Student: The target is a 4-oxalocrotonate tautomerase-like domain-containing protein from Bacillota, with this sequence: MPHIAIKMYPGRSEELKKEIAVKTRDFLAREMGMEEKFFSVSVEDIEKDQWQEEVVDKIAKDDLYVESNF

The starting design is a 75-residue minibinder: MSKRKEIFIKFLEAFPDLLFENSDDVEDDAVAIDFDYDDKKVPFFLYKKDGKYYIYTSDDDFEEIEIEFEIKKKK

A model of the two together, with the target as the first chain:
């Protein structure tokens, strides 16, 4: 199942976060030729001083394999 | 790689005020979009700094790209 994890600096309203999640999901689903119901989305606020540890380090270290040559 | 980059650029062009609209006066901002597709996790990092936008994906796989938008505020 495709999953879209969105993390951002805090300060946005809950209404805006929902809009970001829905529009990101709908856009990516369309670009991939899939229905949006197959996607899950999460949105989290991450403090600026924790961004390196919680976002950059976690994402970069989790996926070091590049097998597709696109 | 180039196709994922093109998709993300299309997204920013389609919704130029979405991710940073509420932060027009904020000097720094960041959004990360991590898309888990086909057992590969390739994150997109979008940063706003000094009125410019920077896109990074996977350490050295992706050069810095300045994407100019027609933004309301002057630089």
């Amino acid at each position: 199942m495709p999953h879209i994890a969105i993390k951002m600096y805090p300060g946005r309203s809950e209404e805006l976060k929902k809009e970001i999640a829905v529009k990101t999901r709908d856009f990516l689903a369309r670009e991939m030729g899939m229905e949006e119901k197959f996607f899950s989305v999460s949105v989290e606020d991450i403090e600026k001083d924790q961004w390196q540890e919680e976002v950059v380090d976690k994402i970069a270290k989790d996926d070091l394999y590049v097998e597709s040559n696109f | 790689m180039s196709k994922r980059k093109e998709i993300f650029i299309k997204f920013l062009e389609a919704f130029p005020d979405l991710l940073f609209e509420n932060s027009d006066d904020v000097e720094d901002d960041a959004v990360a979009i991590d898309f888990d597709y086909d057992d590969k996790k390739v994150p997109f990092f979008l940063y706003k700094k000094d009125g410019k936008y920077y896109i990074y994906t996977s350490d050295d796989d992706f050069e810095e790209i300045e994407i100019e938008f027609e933004i309301k505020k002057k630089k």

What does the site look like?

Tutor: The binder's first strand pairs with a target strand, forming backbone hydrogen bonds to target His3, Ala5, Lys7 and Tyr9. A binder helix and loop cover the target helix bearing Ile20, Lys23, Thr24, Phe27 and Glu31, while the binder's second strand meets target Trp51, Val55, Val56 and Ile59. Every structure and binding outcome here is computed, and none is measured.

Student: With the starting design as the reference, does L19F/D28M/K40Q make a better binder?

Tutor: No, it is predicted to be no different. Like leucine, binder Phe19 touches target Ile20 and keeps a backbone hydrogen bond to target Arg12. Binder position 28 remains peripheral, and position 40 lets go of target Glu67.

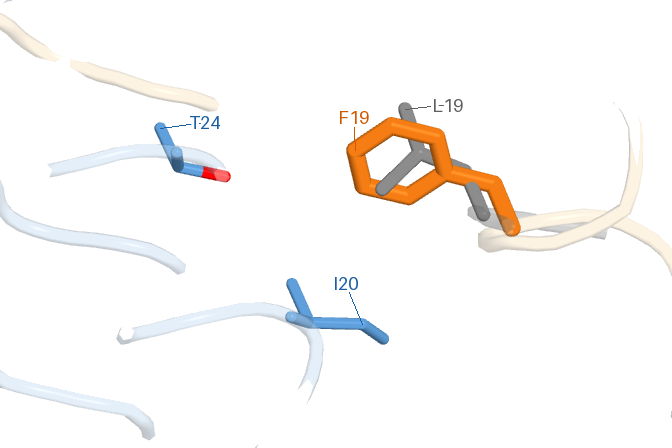
L19F is shown with the old side chain gray, the new one orange, and target Ile20 and Thr24 blue. Each close-up shows one of several predicted models, with close polar atoms joined by dashes; only those that persist from model to model count as bonds in the text.

Student: Which word fits the K10Y/K40R variant's binding, stronger or weaker?

Tutor: Neither; it is modelled as about equal. Binder Tyr10 still rests on target Phe27 but, being uncharged, loses the salt bridge to target Glu31. Binder Arg40 only grazes target Asp63.

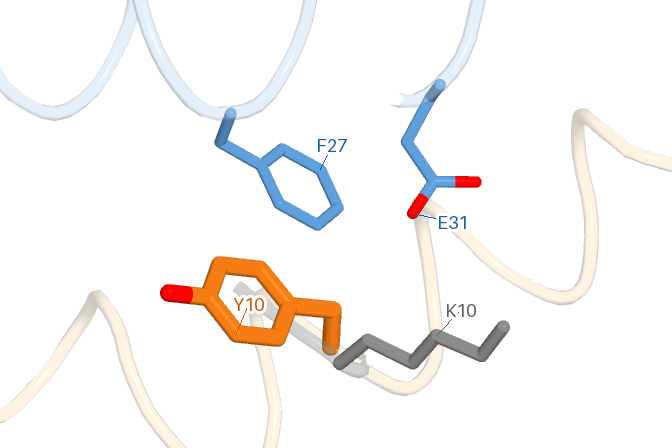
K10Y is shown beside target Phe27 and Glu31.

Student: Should I expect F15N/K40E/K41V to boost binding?

Tutor: No, expect no change. Binder Asn15 gives up most of the ring's contact with target Lys23 and Phe27, though binder Phe11 picks up that lysine. Binder positions 40 and 41 end up without lasting contacts.

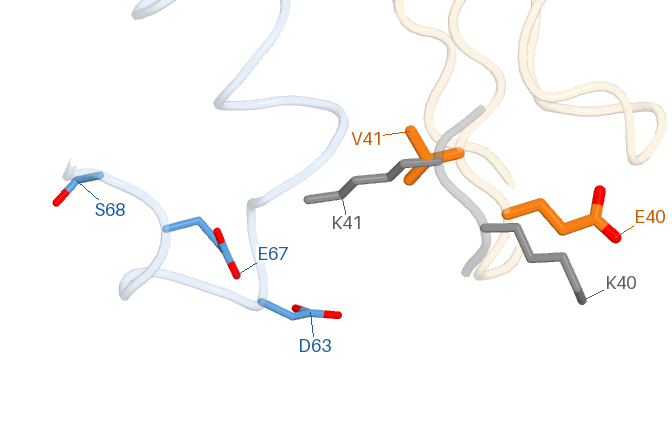
K41V and K40E are shown with target Asp63, Glu67 and Ser68.

Student: Does F20Y/N22I disrupt association with the target?

Tutor: No, predicted association is unaffected. Binder Tyr20 stays clear of the target, while binder Ile22 meets target Arg12 and binder Glu21 meets target Leu16. Binder Leu19 loses its contacts, so gains and losses may cancel.

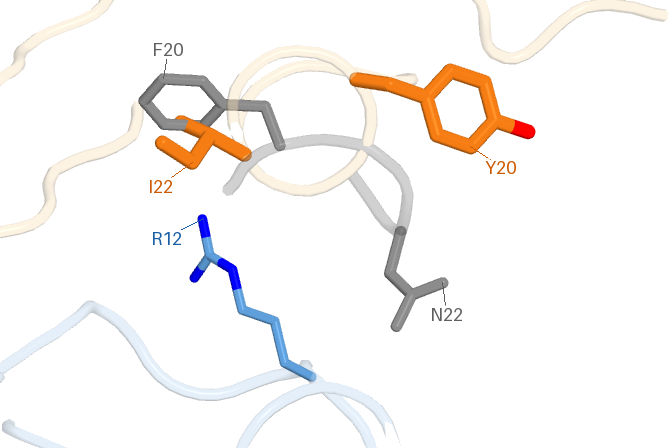
N22I and F20Y are shown near target Arg12, with the old binder laid onto the new pose.

Student: Could D36T/K40E weaken the interaction?

Tutor: Unlikely; it is expected to stay similar. Binder Thr36 keeps the backbone hydrogen bond to target His3, and binder position 40 again leaves target Glu67 at no apparent cost.

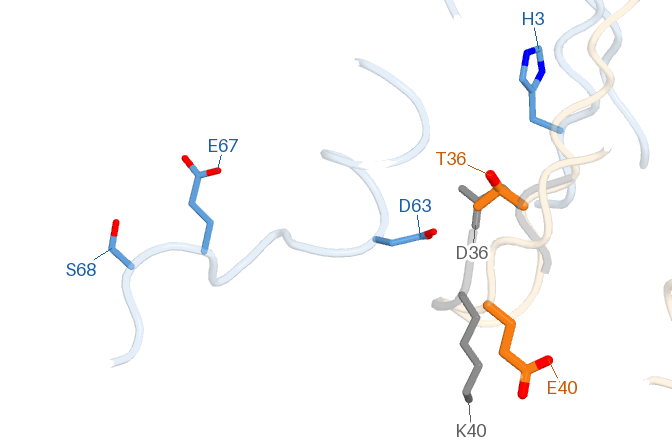
D36T and K40E are shown with target His3, Asp63, Glu67 and Ser68.

Student: Does D34I/K49R/D61G make a better binder?

Tutor: Yes, it is predicted to, and this variant becomes the reference. Binder Ile34 keeps its backbone bond to target Ala5, and its side chain lies against target Ala5 and Lys7, where aspartate touches target Ile59. Isoleucine suits strands and nonpolar surroundings, which may help. Binder Arg49 also gains a hydrogen bond to target Tyr9, while binder Gly61 makes no contact. No single replacement can take the credit.

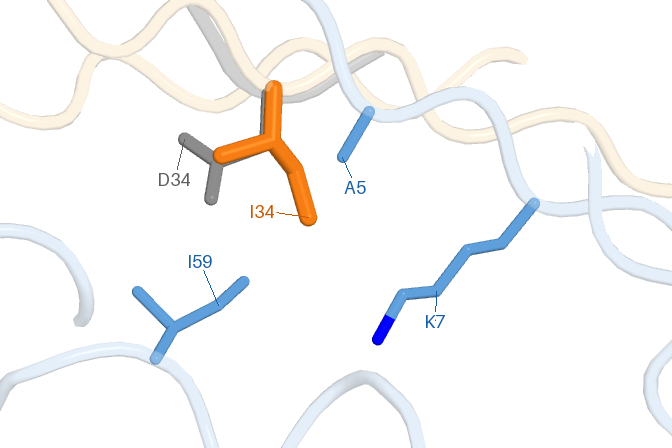
D34I is shown with target Ala5, Lys7 and Ile59.

Student: Is binding stronger or weaker with R49Y/D59Q?

Tutor: Neither; it is computed to be about equal. Binder Tyr49 loses the hydrogen bond to target Tyr9, and binder Gln59 reaches target Glu67. That bond may be dispensable, or its loss may be offset.

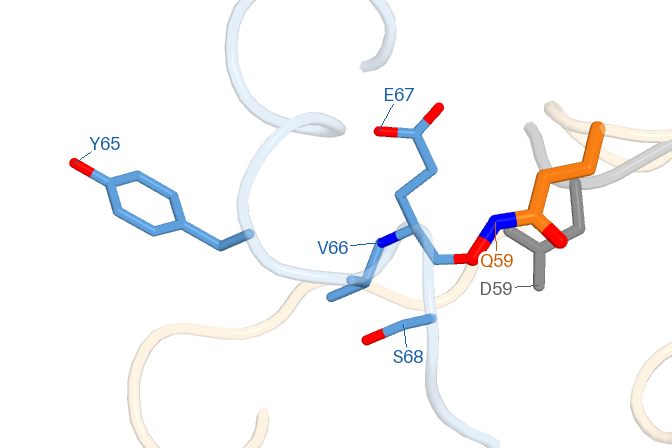
D59Q is shown with target Tyr65, Val66, Glu67 and Ser68.

Student: Should I expect a boost from F20A/I33F?

Tutor: No, expect no change. Binder Phe33 keeps target Ile6 and Thr24 as neighbours and adds target Ile20, which binder Leu18 gives up. There seems to be room for a ring but little to gain. Binder Ala20 loses only a glancing contact with target Arg12.

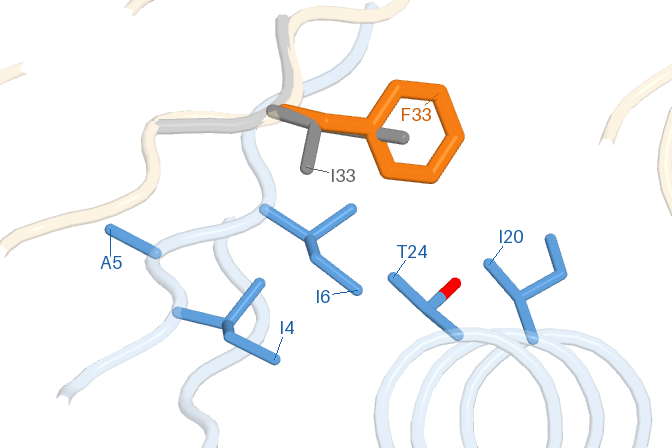
I33F is shown with target Ile4, Ala5, Ile6, Ile20 and Thr24.

Student: Does A32H/F35M disrupt association?

Tutor: Yes, predicted association is weaker, so the reference stays. Binder His32 reaches beyond target Trp51 to Val55 and Ile59, but binder Tyr47 loses its hydrogen bond and packing with that tryptophan, suggesting crowding. Binder Met35 trades target Phe39 for Leu28. Either replacement could be responsible.

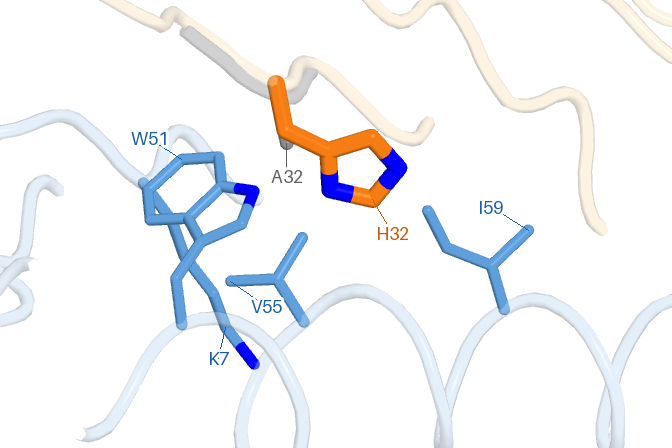
A32H is shown with target Lys7, Trp51, Val55 and Ile59.

Student: Could F11L/D60S weaken the interaction?

Tutor: Unlikely; the prediction stays similar. Binder Leu11 loses target Lys23 but still covers target Thr24 and Phe27, so a smaller hydrophobic side chain appears sufficient. Binder position 60 is off the interface before and after.

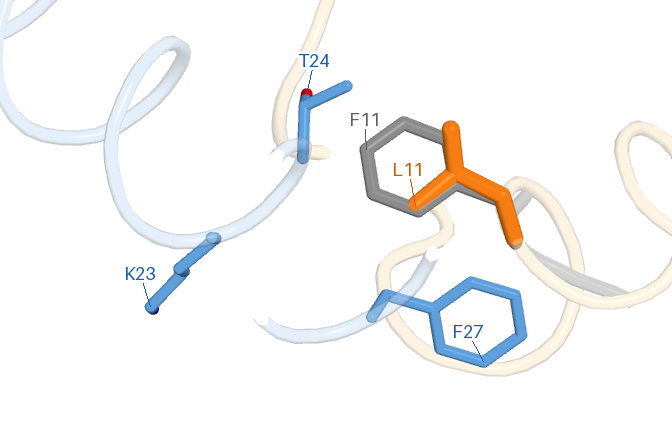
F11L is shown with target Lys23, Thr24 and Phe27.

Student: Does K10R/I71K make a better binder?

Tutor: Yes, by prediction, and both replacements enter the reference. Binder Arg10 leaves target Phe27 but keeps the salt bridge to target Glu31, and its guanidinium group may pair better with that carboxylate. Binder position 71 has no steady contact either way, while binder Arg4 and Val42 now touch target Phe70. The two replacements' effects cannot be separated.

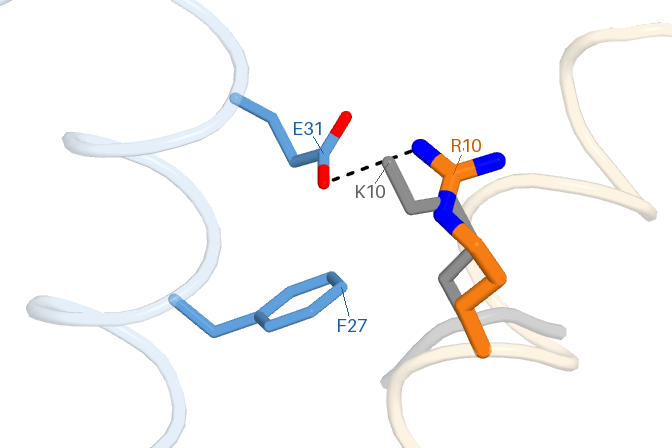
K10R is shown beside target Phe27 and Glu31.

Student: Which is it for A30P/R49K/I65L, stronger or weaker?

Tutor: Far weaker, in the prediction. Binder Pro30 still touches target Tyr9 and Trp51, but the backbone bond to that tyrosine is gone. Proline has no amide hydrogen and fits strands poorly, making it the likeliest cause. Binder Lys49 and Tyr47 also lack the reference's hydrogen bonds to target Tyr9 and Trp51, respectively, and binder Leu65 stays off the interface.

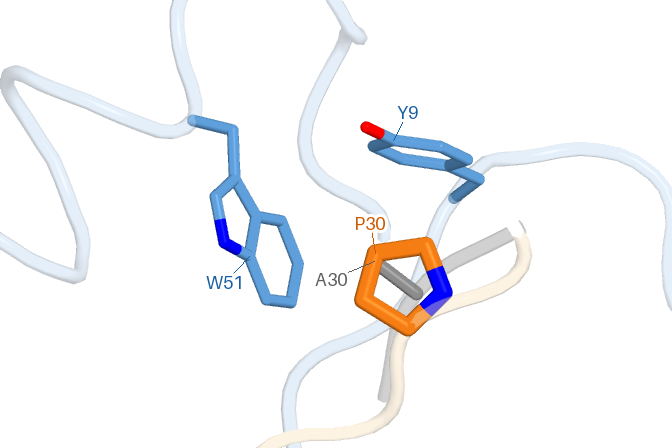
A30P is shown with target Tyr9 and Trp51.

Student: Should I expect F15N/F45L to boost binding?

Tutor: Yes, a boost is predicted, and this variant is now the reference. The contacts do not readily explain it. Binder Leu45 keeps target Ile59 but loses target Val55 and Val56, and binder Asn15 only brushes target Lys23. Binder Phe35 gains target Leu28, while binder Ile34 stops packing against target Ala5 and Lys7. F15N also appears in an earlier neutral variant, which points tentatively to F45L.

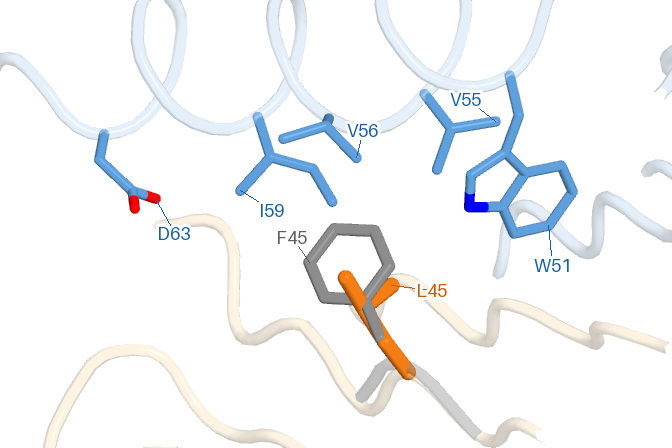
F45L is shown with target Trp51, Val55, Val56, Ile59 and Asp63.

Student: Does D17A/D36E/D60N disrupt association?

Tutor: Yes, modelled association suffers severely. Yet binder Glu36 retains both the backbone bond and the packing with target His3, and binder positions 17 and 60 have no steady contacts. The contacts leave this drop unexplained.

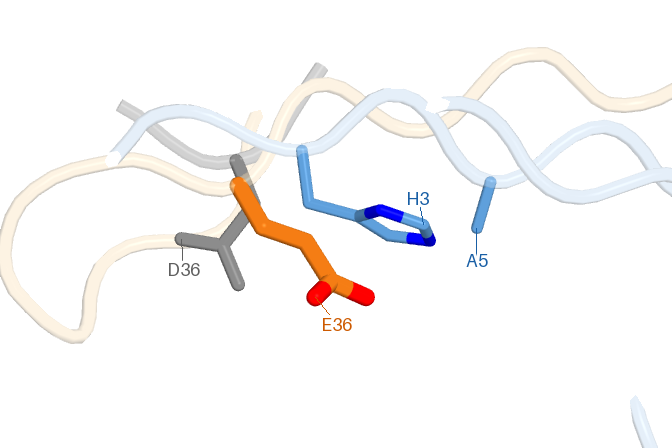
D36E is shown with target His3 and Ala5.

Student: Could P16I/D24P/D36E weaken the interaction?

Tutor: Yes, a large loss is predicted. Binder Ile16 stays off the target, binder Pro24 gains target Gly11 and Arg12, and binder Glu36 again keeps target His3. Two steep declines share D36E, so the longer side chain may fit poorly, although neither variant isolates it.

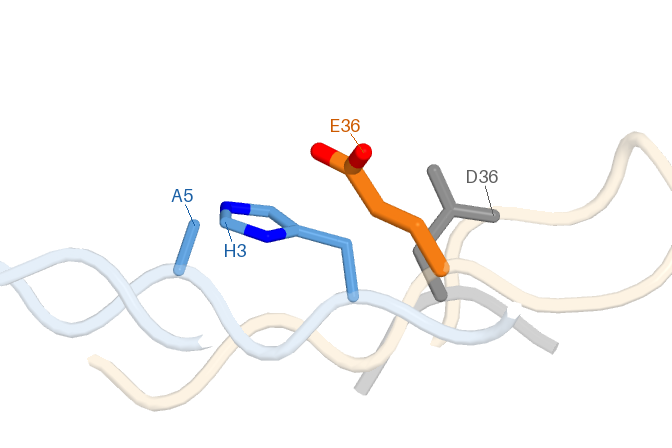
D36E is shown in this variant beside target His3 and Ala5.

Student: Does L18R/D36G make a better binder?

Tutor: No, it is predicted to make a far worse one. Binder Leu18 nestles against target Glu19, Ile20 and Lys23, and the charged arginine abandons that patch. Binder Gly36 keeps its backbone bond but has no side chain to lay against target His3, and it may loosen the strand. Both losses could matter.

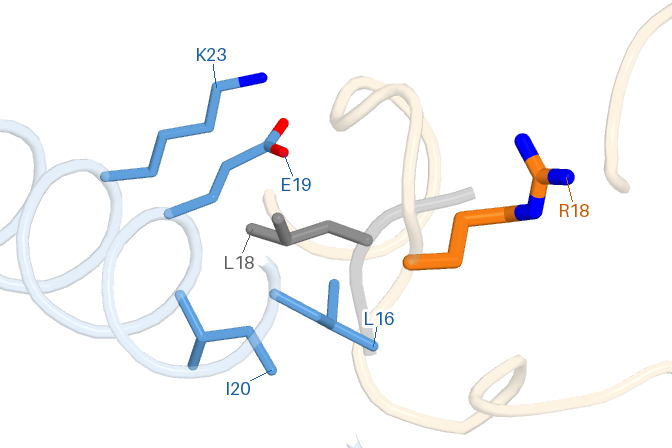
L18R is shown with target Leu16, Glu19, Ile20 and Lys23.

Student: Is F35V/D60N stronger or weaker?

Tutor: Weaker, as modelled. Binder Phe35 fills a hydrophobic pocket formed by target Pro2, Ile4, Leu28, Met32 and Phe39, whereas valine only skims its edge. Lost packing is a plausible cause, though D60N may contribute.

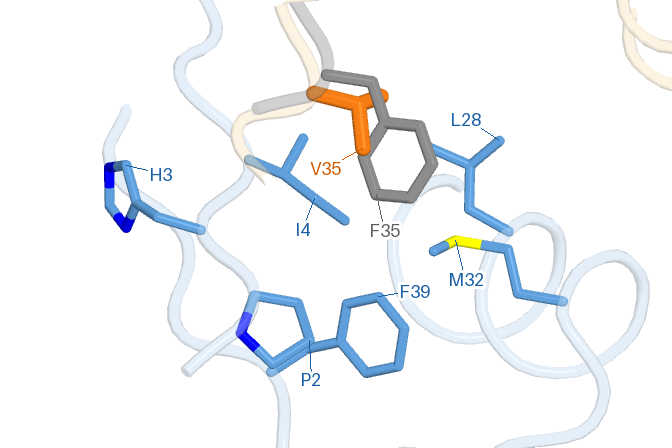
F35V is shown with target Pro2, His3, Ile4, Leu28, Met32 and Phe39.

Student: Should I expect a boost from D39G/D60N?

Tutor: No, expect a decline. Binder Gly39 loses only a faint contact with target Tyr65, which explains little. Glycine might make the loop too flexible, or D60N might carry a cost.

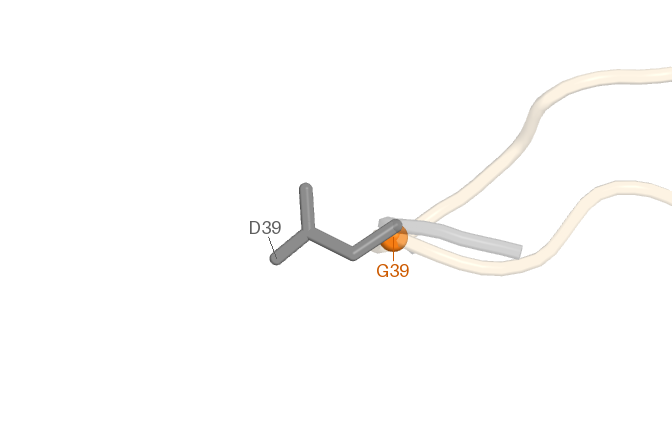
D39G is shown with no target residue close enough to draw.

Student: Does L12I/D60N disrupt association?

Tutor: Yes, predicted association is weaker, though neither binder position has a steady target contact. Isoleucine is less favourable in a helix than leucine, which might matter. Every variant carrying D60N declines, but it never appears alone, and serine is tolerated there.

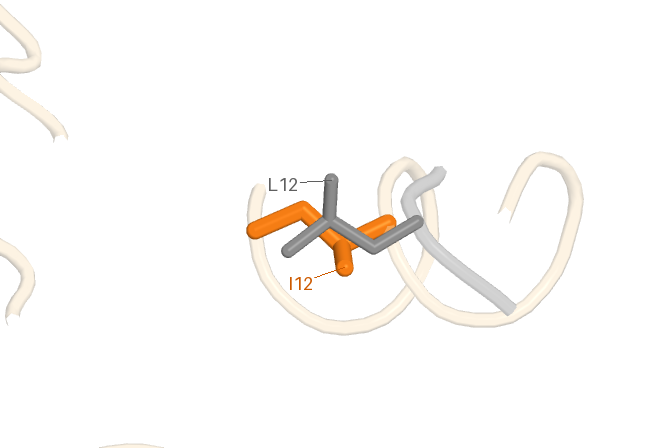
L12I is shown with no target residue near enough to draw.

Student: Which design is best overall?

Tutor: The one combining D34I/K49R/D61G, K10R/I71K and F15N/F45L. It is predicted to bind far better than the start, with a confidently modelled interface.

Its sequence is: MSKRKEIFIRFLEANPDLLFENSDDVEDDAVAIIFDYDDKKVPFLLYKRDGKYYIYTSDDGFEEIEIEFEKKKKK

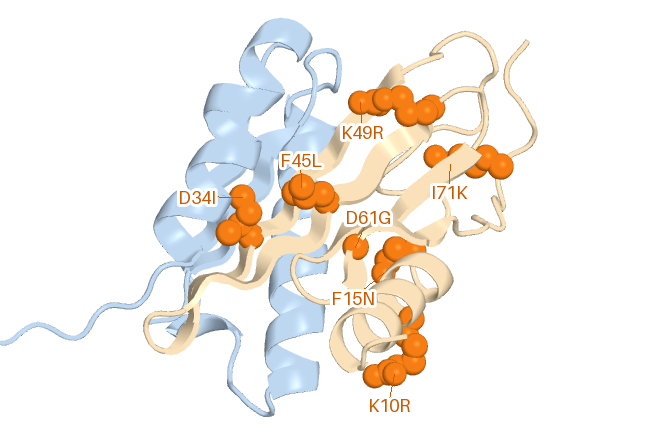
The whole final complex is shown with the target pale blue, the binder pale orange, and side chains that differ from the start as orange spheres.

Student: What does this target want from a binder?

Tutor: The predictions favor an intact strand pairing, with binder positions 30, 32, 34 and 36 bonded to the backbone of target Tyr9, Lys7, Ala5 and His3. Along that binder strand, they favor small alanines at 30 and 32, hydrophobic side chains at 33 and 34, and a pocket-filling phenylalanine at 35. Aspartate suits 36, with threonine tolerated in the starting design.

Against the target helix, the favored binder has leucine at 18, leucine or phenylalanine at 11 and 19, and Arg10 paired with target Glu31. On its second strand, Leu45 meets target Ile59, and binder Tyr47 and Arg49 hydrogen-bond to target Trp51 and Tyr9. Binder position 40 accepts varied polar side chains.

The predictions disfavor binder variants with proline at 30, histidine at 32, methionine or valine at 35, glutamate or glycine at 36, or arginine at 18. L12I, D39G and D60N also warrant caution despite lying outside the main interface. Because every variant combines replacements, each of these preferences remains an inference.